How does a small protein grip a surface where oily side chains lie among charged ones? This site, on a transcriptional regulator from Alistipes, mixes leucine and aromatic rings with arginines and glutamates, and covering a charge costs it the company of water.

The target: MKHETSPEKRLAEWERLAEIIRRSGLSINAFALRIGLPRGENLYRIRRGANGISRDLAERIHARYPQYSIRWLLSGDEQE

The starting binder, 93 residues long: LSKKVKKKLKKIGKNFVKKVKKAKKKIKSKKKLKKAIKLEFFIMIMAMYDILDGLDLSEEEKAEIADGYGLEYAEPVLKEFGLEDLAPELAIQ

Folding the sequences together gives this model.
Amino acid sequence: MKHETSPEKRLAEWERLAEIIRRSGLSINAFALRIGLPRGENLYRIRRGANGISRDLAERIHARYPQYSIRWLLSGDEQE
Amino acid sequence: LSKKVKKKLKKIGKNFVKKVKKAKKKIKSKKKLKKAIKLEFFIMIMAMYDILDGLDLSEEEKAEIADGYGLEYAEPVLKEFGLEDLAPELAIQ
């Protein structure tokens, strides 16, 4: 089922992901490999606004970079 | 790229410029204006991708084309409004 998500939400999700990638110093493809993905396709789809950050992606990022909570990755809400 | 695809991409880019000019007239805060332009640029990229999805291209190739066309239209209008510092944020990676 296709859900229409606002461009504002998609941009916010991409901006969170982009900042993480920027801090890592890696290209999009290299970052994907670092968190256990075979290639950067899903990350590029988030960049284009086609996808949001999935729970699986958030879990992979958190497992490698524990400073980023899954809740913040999925929703942008800060955790205590 | 075909002439039809290029024409569609240019139309999307011109629409972005029109929206940025409209936002400049309505929004006085430089911080709020930059936020609005970031959103309009993202929307432009989404629209360009819809066109490029009809082609046999990788996601990386589509990103390169959309970013190229997007920045082609964004940079002149940002320069016109003294917002050149925003361009690197739009051209991520």

All structures and outcomes here come from a model and remain untested predictions.

Initially, the binder's second helix sets Leu39, Phe42 and Ile43 against a target patch including Pro7, Leu11 and Trp14. Its third helix faces the target's Tyr44, Arg47 and Arg48. Every substitution is made in the binder, starting from the best design so far, the working design.

What happens with glutamine in place of Ile45, glutamate in place of Leu55 and valine in place of Leu83? The modelled interface improves greatly, and this becomes the working design. None of these positions touches the target steadily, before or after, so contacts leave the gain unexplained.

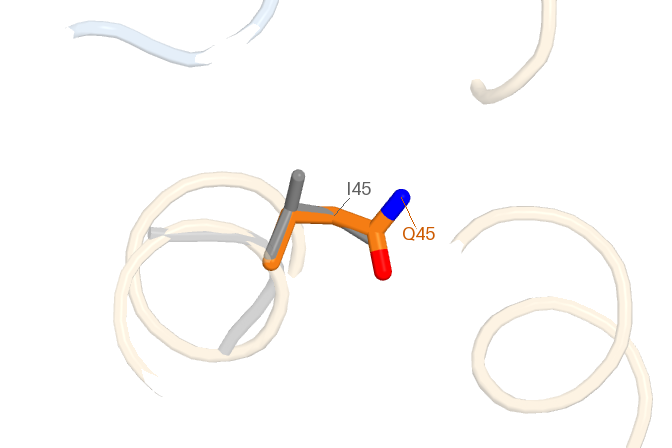
Gln45 replacing Ile45, with no target residue near enough to draw; close-ups show old side chains gray, new ones orange and target residues blue. In every panel, a dashed line is a polar contact in that particular model; the discussion ignores those that don't recur across predictions.

What about tryptophan in place of Phe42, leucine in place of Met46 and tryptophan in place of Asp67? This is expected to be a far weaker binder, and the model cannot place it reliably. Phe42 had nestled against the target's Arg10 and Leu11, while Asp67 paired with its Arg47. Crowding and lost charge are both plausible causes.

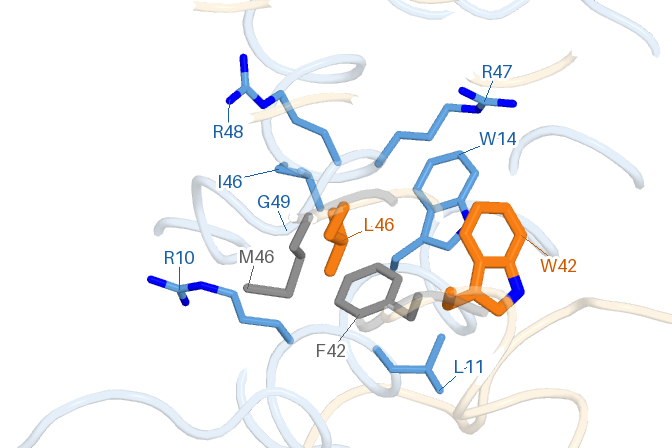
Trp42 and Leu46 overlaid on the earlier pose, near the target's Leu11, Trp14 and Arg48.

And phenylalanine in place of Lys22, asparagine in place of Phe42 and alanine in place of Glu60? The combination is predicted to be highly deleterious, again leaving the binding mode uncertain. Asparagine offers little of Phe42's oily surface, and alanine cannot make Glu60's hydrogen bond to the target's Asn29. Either could matter.

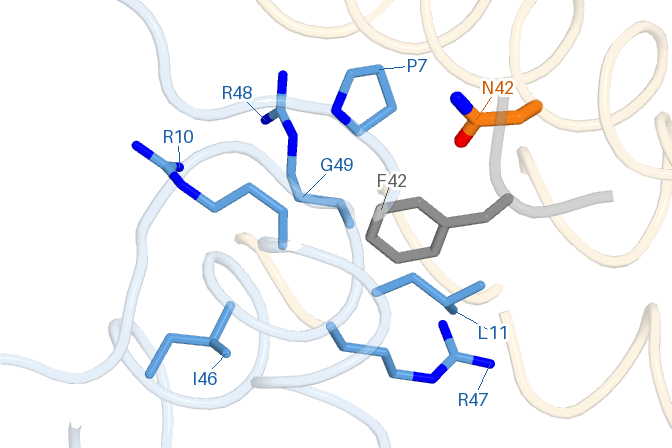
Asn42 replacing Phe42, beside the target's Arg10 and Leu11.

How about tyrosine in place of Phe41, alanine in place of Gly68 and phenylalanine in place of Leu90? Together they are predicted to stabilize the complex greatly, and all are carried forward. Loop residue Phe90 gains a backbone hydrogen bond to the target's Arg47. The others make no steady contact, though alanine may firm up the third helix. No single substitution can take the credit.

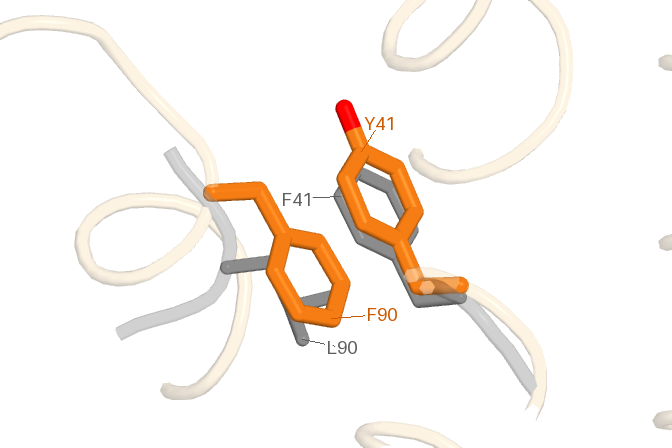
Phe90 and Tyr41 replacing Leu90 and Phe41, with no target residue near enough to draw.

What does lysine in place of Glu59 do, in the third helix? It is computed to be very unfavorable. Glu59 formed a salt bridge with the target's Arg48, whereas lysine lies against the target's Glu41. Even with new contacts from the binder's Ile92, the result suggests that this arginine-rich neighborhood prefers an acid.

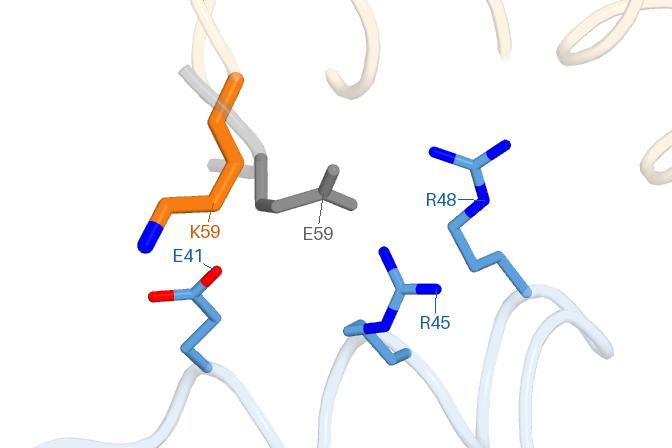
Lys59 replacing Glu59, among the target's Glu41, Arg45 and Arg48.

What comes of valine in place of Leu39, phenylalanine in place of Tyr49 and leucine in place of Phe90? The modelled interface deteriorates sharply. The shorter valine reaches the target's Glu8 but loses Pro7 and Leu11, probably leaving oily surface uncovered. Phe49 still leans on the target's Arg48, while position 90 loses its backbone bond.

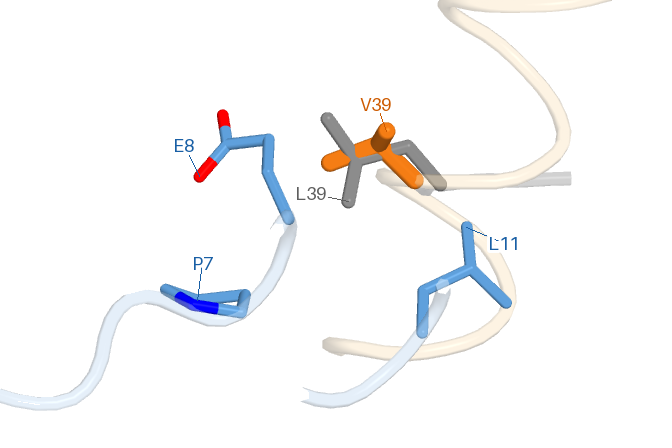
Val39 replacing Leu39, near the target's Pro7, Glu8 and Leu11.

How does the binder fare with aspartate in place of Lys38, methionine in place of Ile43 and asparagine in place of Asp67? These are predicted to destabilize the complex severely. Lys38's salt bridge to the target's Glu15 becomes a meeting of like charges, and neutral Asn67 only grazes the target's Arg47. Met43 keeps the Pro7 contact, so the charges are the likelier explanation.

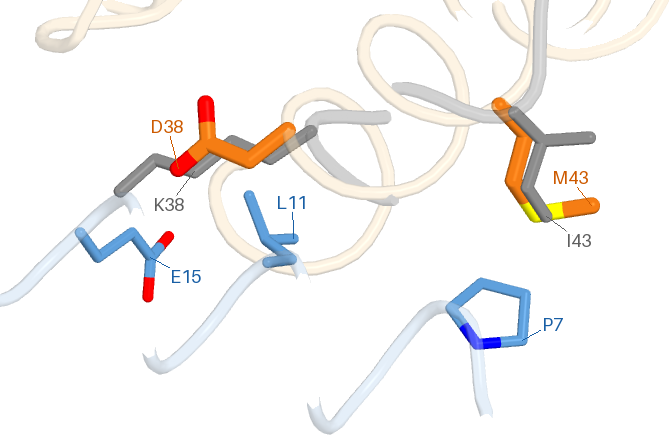
Asp38 and Met43 with the target's Pro7, Leu11 and Glu15.

What about leucine in place of Asp53, in the second helix? This is expected to be a stronger binder and becomes the working design. Leucine gives up a salt bridge to the target's Arg48 and hardly reaches it. Elsewhere, the binder's Lys38, Glu59 and Pro88 settle against the target's Leu11, Tyr44 and Trp14, respectively. With Glu59 already pairing with Arg48, the better fit may outweigh the lost bridge.

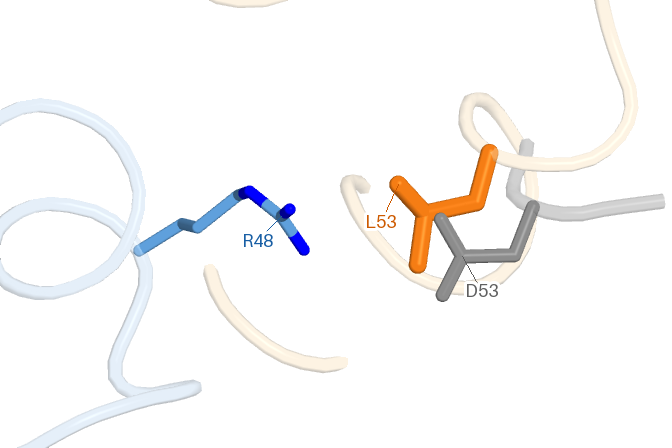
Leu53 replacing Asp53, beside the target's Arg48.

What follows from tyrosine in place of Phe42, aspartate in place of Leu53 and glutamate in place of Ala91? The set is computed to be strongly unfavorable. Tyr42 adds hydrogen bonds to the target's backbone and Asp53 restores its bridge, but the contacts that arrived with Leu53 vanish, and position 91 leaves the target's Arg22. Extra polar bonds need not mean a better interface.

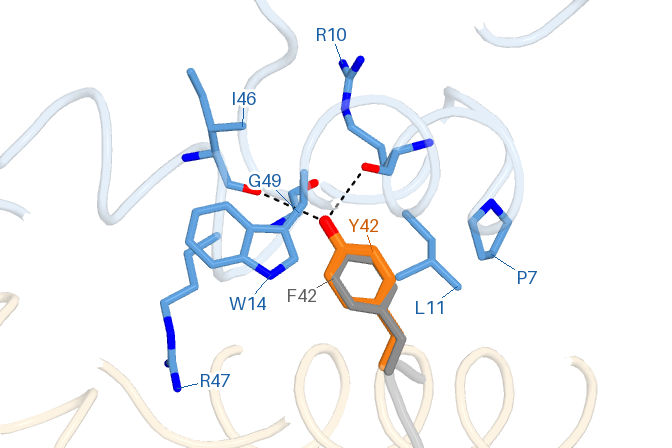
Tyr42 replacing Phe42, among the target's Arg10, Leu11, Trp14 and Gly49.

And tryptophan in place of Tyr49, aspartate in place of Ala91 and tryptophan in place of Gln93? The modelled interface deteriorates greatly. Trp49 still meets the target's Arg48, but the binder's tail shifts. Asp91 lets go of the target's Arg22, and Trp93 trades its Leu26 and Ser27 contacts for a backbone bond to Arg47, apparently a poor exchange.

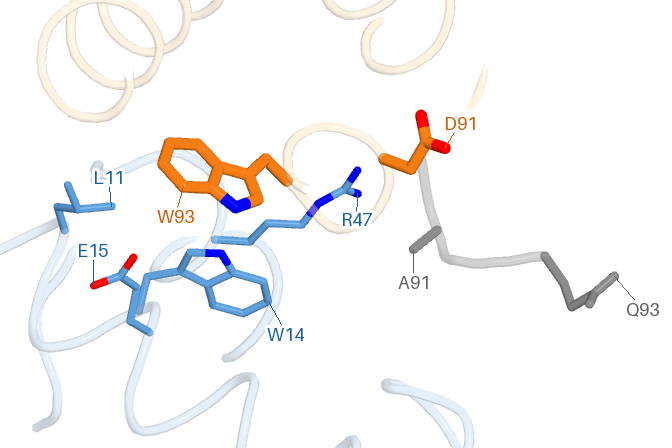
Trp93 and Asp91, with the earlier binder overlaid on the new pose, near the target's Trp14 and Arg47.

What is the effect of phenylalanine in place of Asp67 alone? It is predicted to be deleterious. An aromatic ring can stack against arginine, but this one only brushes the target's Arg47, seemingly too little to replace aspartate's salt bridge.

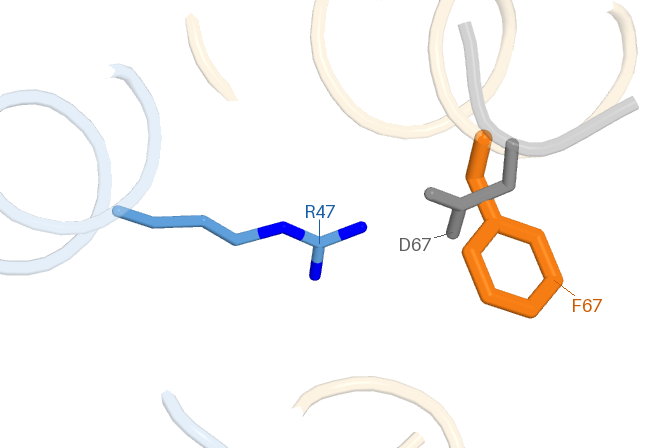
Phe67 replacing Asp67, beside the target's Arg47.

How about arginine in place of Lys38, histidine in place of Met46 and tyrosine in place of Ala63? A much weaker binder is expected. Arg38 preserves lysine's contacts, and His46 and Tyr63 add hydrogen bonds to the target's Arg48. However, the binder's Glu59 and Glu60 lose the target's Tyr44, perhaps displaced by the bulkier residue at 63.

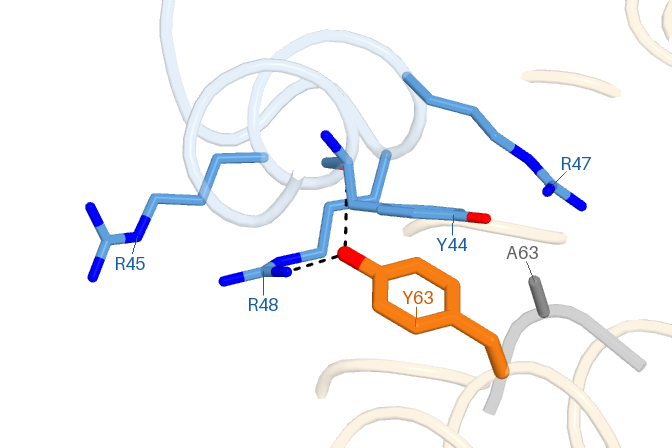
Tyr63 replacing Ala63, near the target's Tyr44 and Arg48.

What happens with tryptophan in place of Lys38, isoleucine in place of Ala63 and glutamate in place of Gln93? They are predicted to destabilize the complex greatly, and no trustworthy arrangement emerges. Tryptophan cannot form a salt bridge with the target's Glu15, and isoleucine might crowd its Tyr44, but the causes cannot be separated.

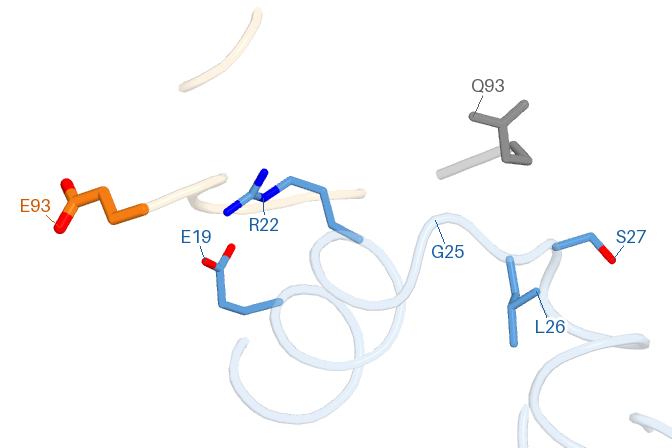
Glu93 overlaid on the earlier pose, near the target's Arg22, Leu26 and Ser27.

What about glutamine in place of Glu59, phenylalanine in place of Glu60 and tryptophan in place of Glu89? Together they are computed to be highly unfavorable. In order, the acids had supplied a salt bridge to the target's Arg48 and hydrogen bonds to its Asn29 and Trp14. All are lost, and the new rings' nonpolar contacts apparently cannot compensate.

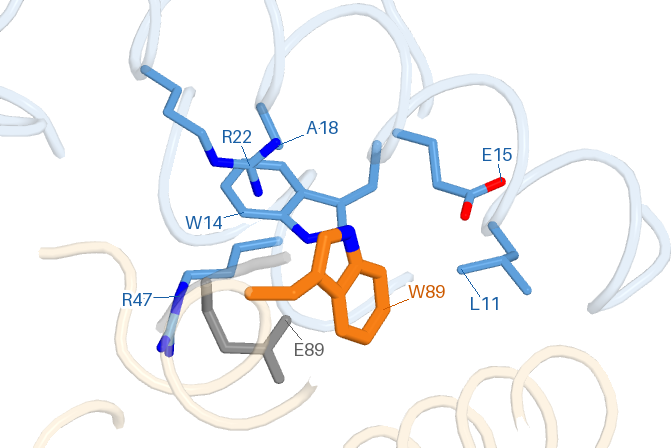
Trp89 replacing Glu89, near the target's Leu11, Trp14 and Glu15.

How does leucine in place of Lys38 fare by itself? The modelled interface deteriorates steeply. Lysine laid its carbon chain along the target's Leu11 and offered its charged tip to Glu15. Leucine scarcely reaches either, suggesting that both length and charge matter.

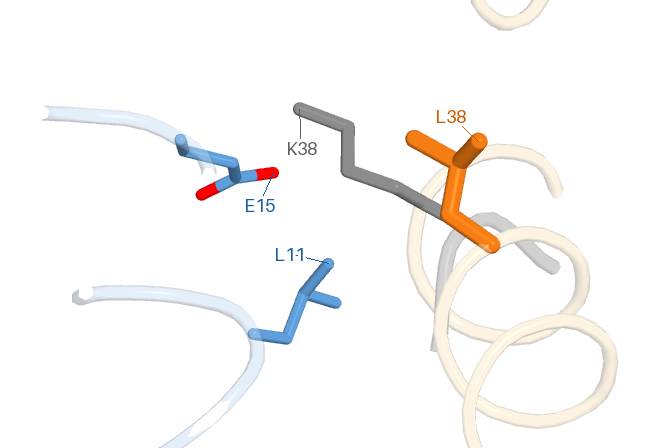
Leu38 replacing Lys38, with the target's Leu11 and Glu15.

And tyrosine in place of Leu39, phenylalanine in place of Glu60 and tryptophan in place of Glu89? This is expected to be a far weaker binder. Tyr39 keeps leucine's partners, but the hydrogen bonds to the target's Asn29 and Trp14 again disappear, casting suspicion on the loss of the glutamates.

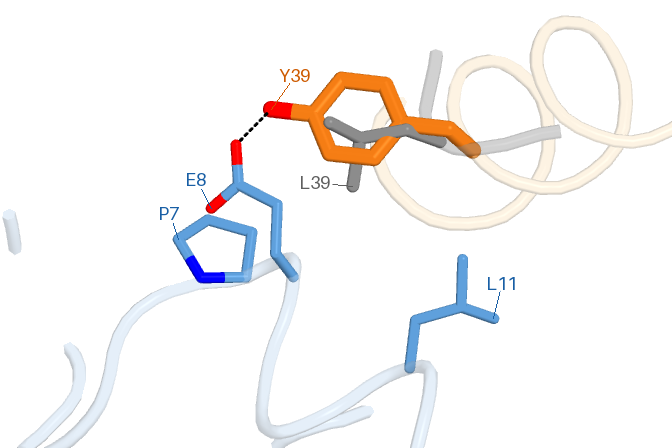
Tyr39 replacing Leu39, against the target's Pro7, Glu8 and Leu11.

The best design overall carries Tyr41, Gln45, Leu53, Glu55, Ala68, Val83 and Phe90. It is predicted to be a far stronger binder than the start, with a confidently modelled interface.

Its sequence: LSKKVKKKLKKIGKNFVKKVKKAKKKIKSKKKLKKAIKLEYFIMQMAMYDILLGEDLSEEEKAEIADAYGLEYAEPVLKEFGVEDLAPEFAIQ

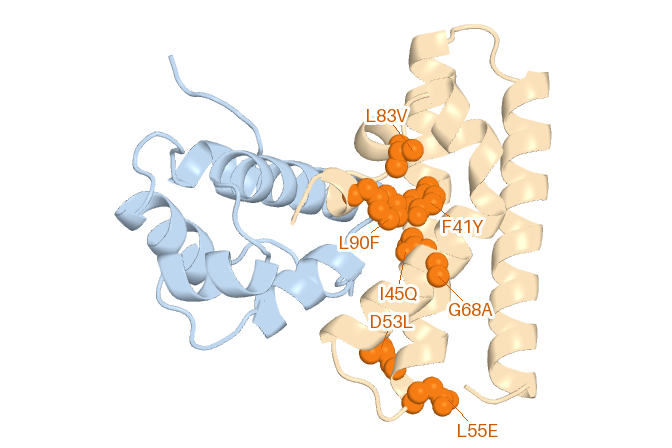
The final complex, with the target pale blue, the binder pale orange and substituted side chains as orange spheres.

The predictions favor nonpolar Leu39, Phe42 and Ile43 over the target's Pro7, Leu11 and Trp14 patch, with the tail's Pro88 and Ile92 extending the cover around Trp14 and Ala18. Around this, single substitutions support a long, positive side chain at 38 for the target's Glu15, and acids at 59 and 67 for its Arg48 and Arg47. At 53, leucine is preferred to aspartate.

More tentatively, since these positions changed only in combination, the predictions favor small Ala63 against the target's Tyr44, hydrogen-bonding glutamates at 60 and 89, and keeping Ala91 and Gln93 in the tail. They discourage removing or reversing the charges at 38, 59 and 67, and adding bulk or hydrogen bonds at the expense of the existing fit.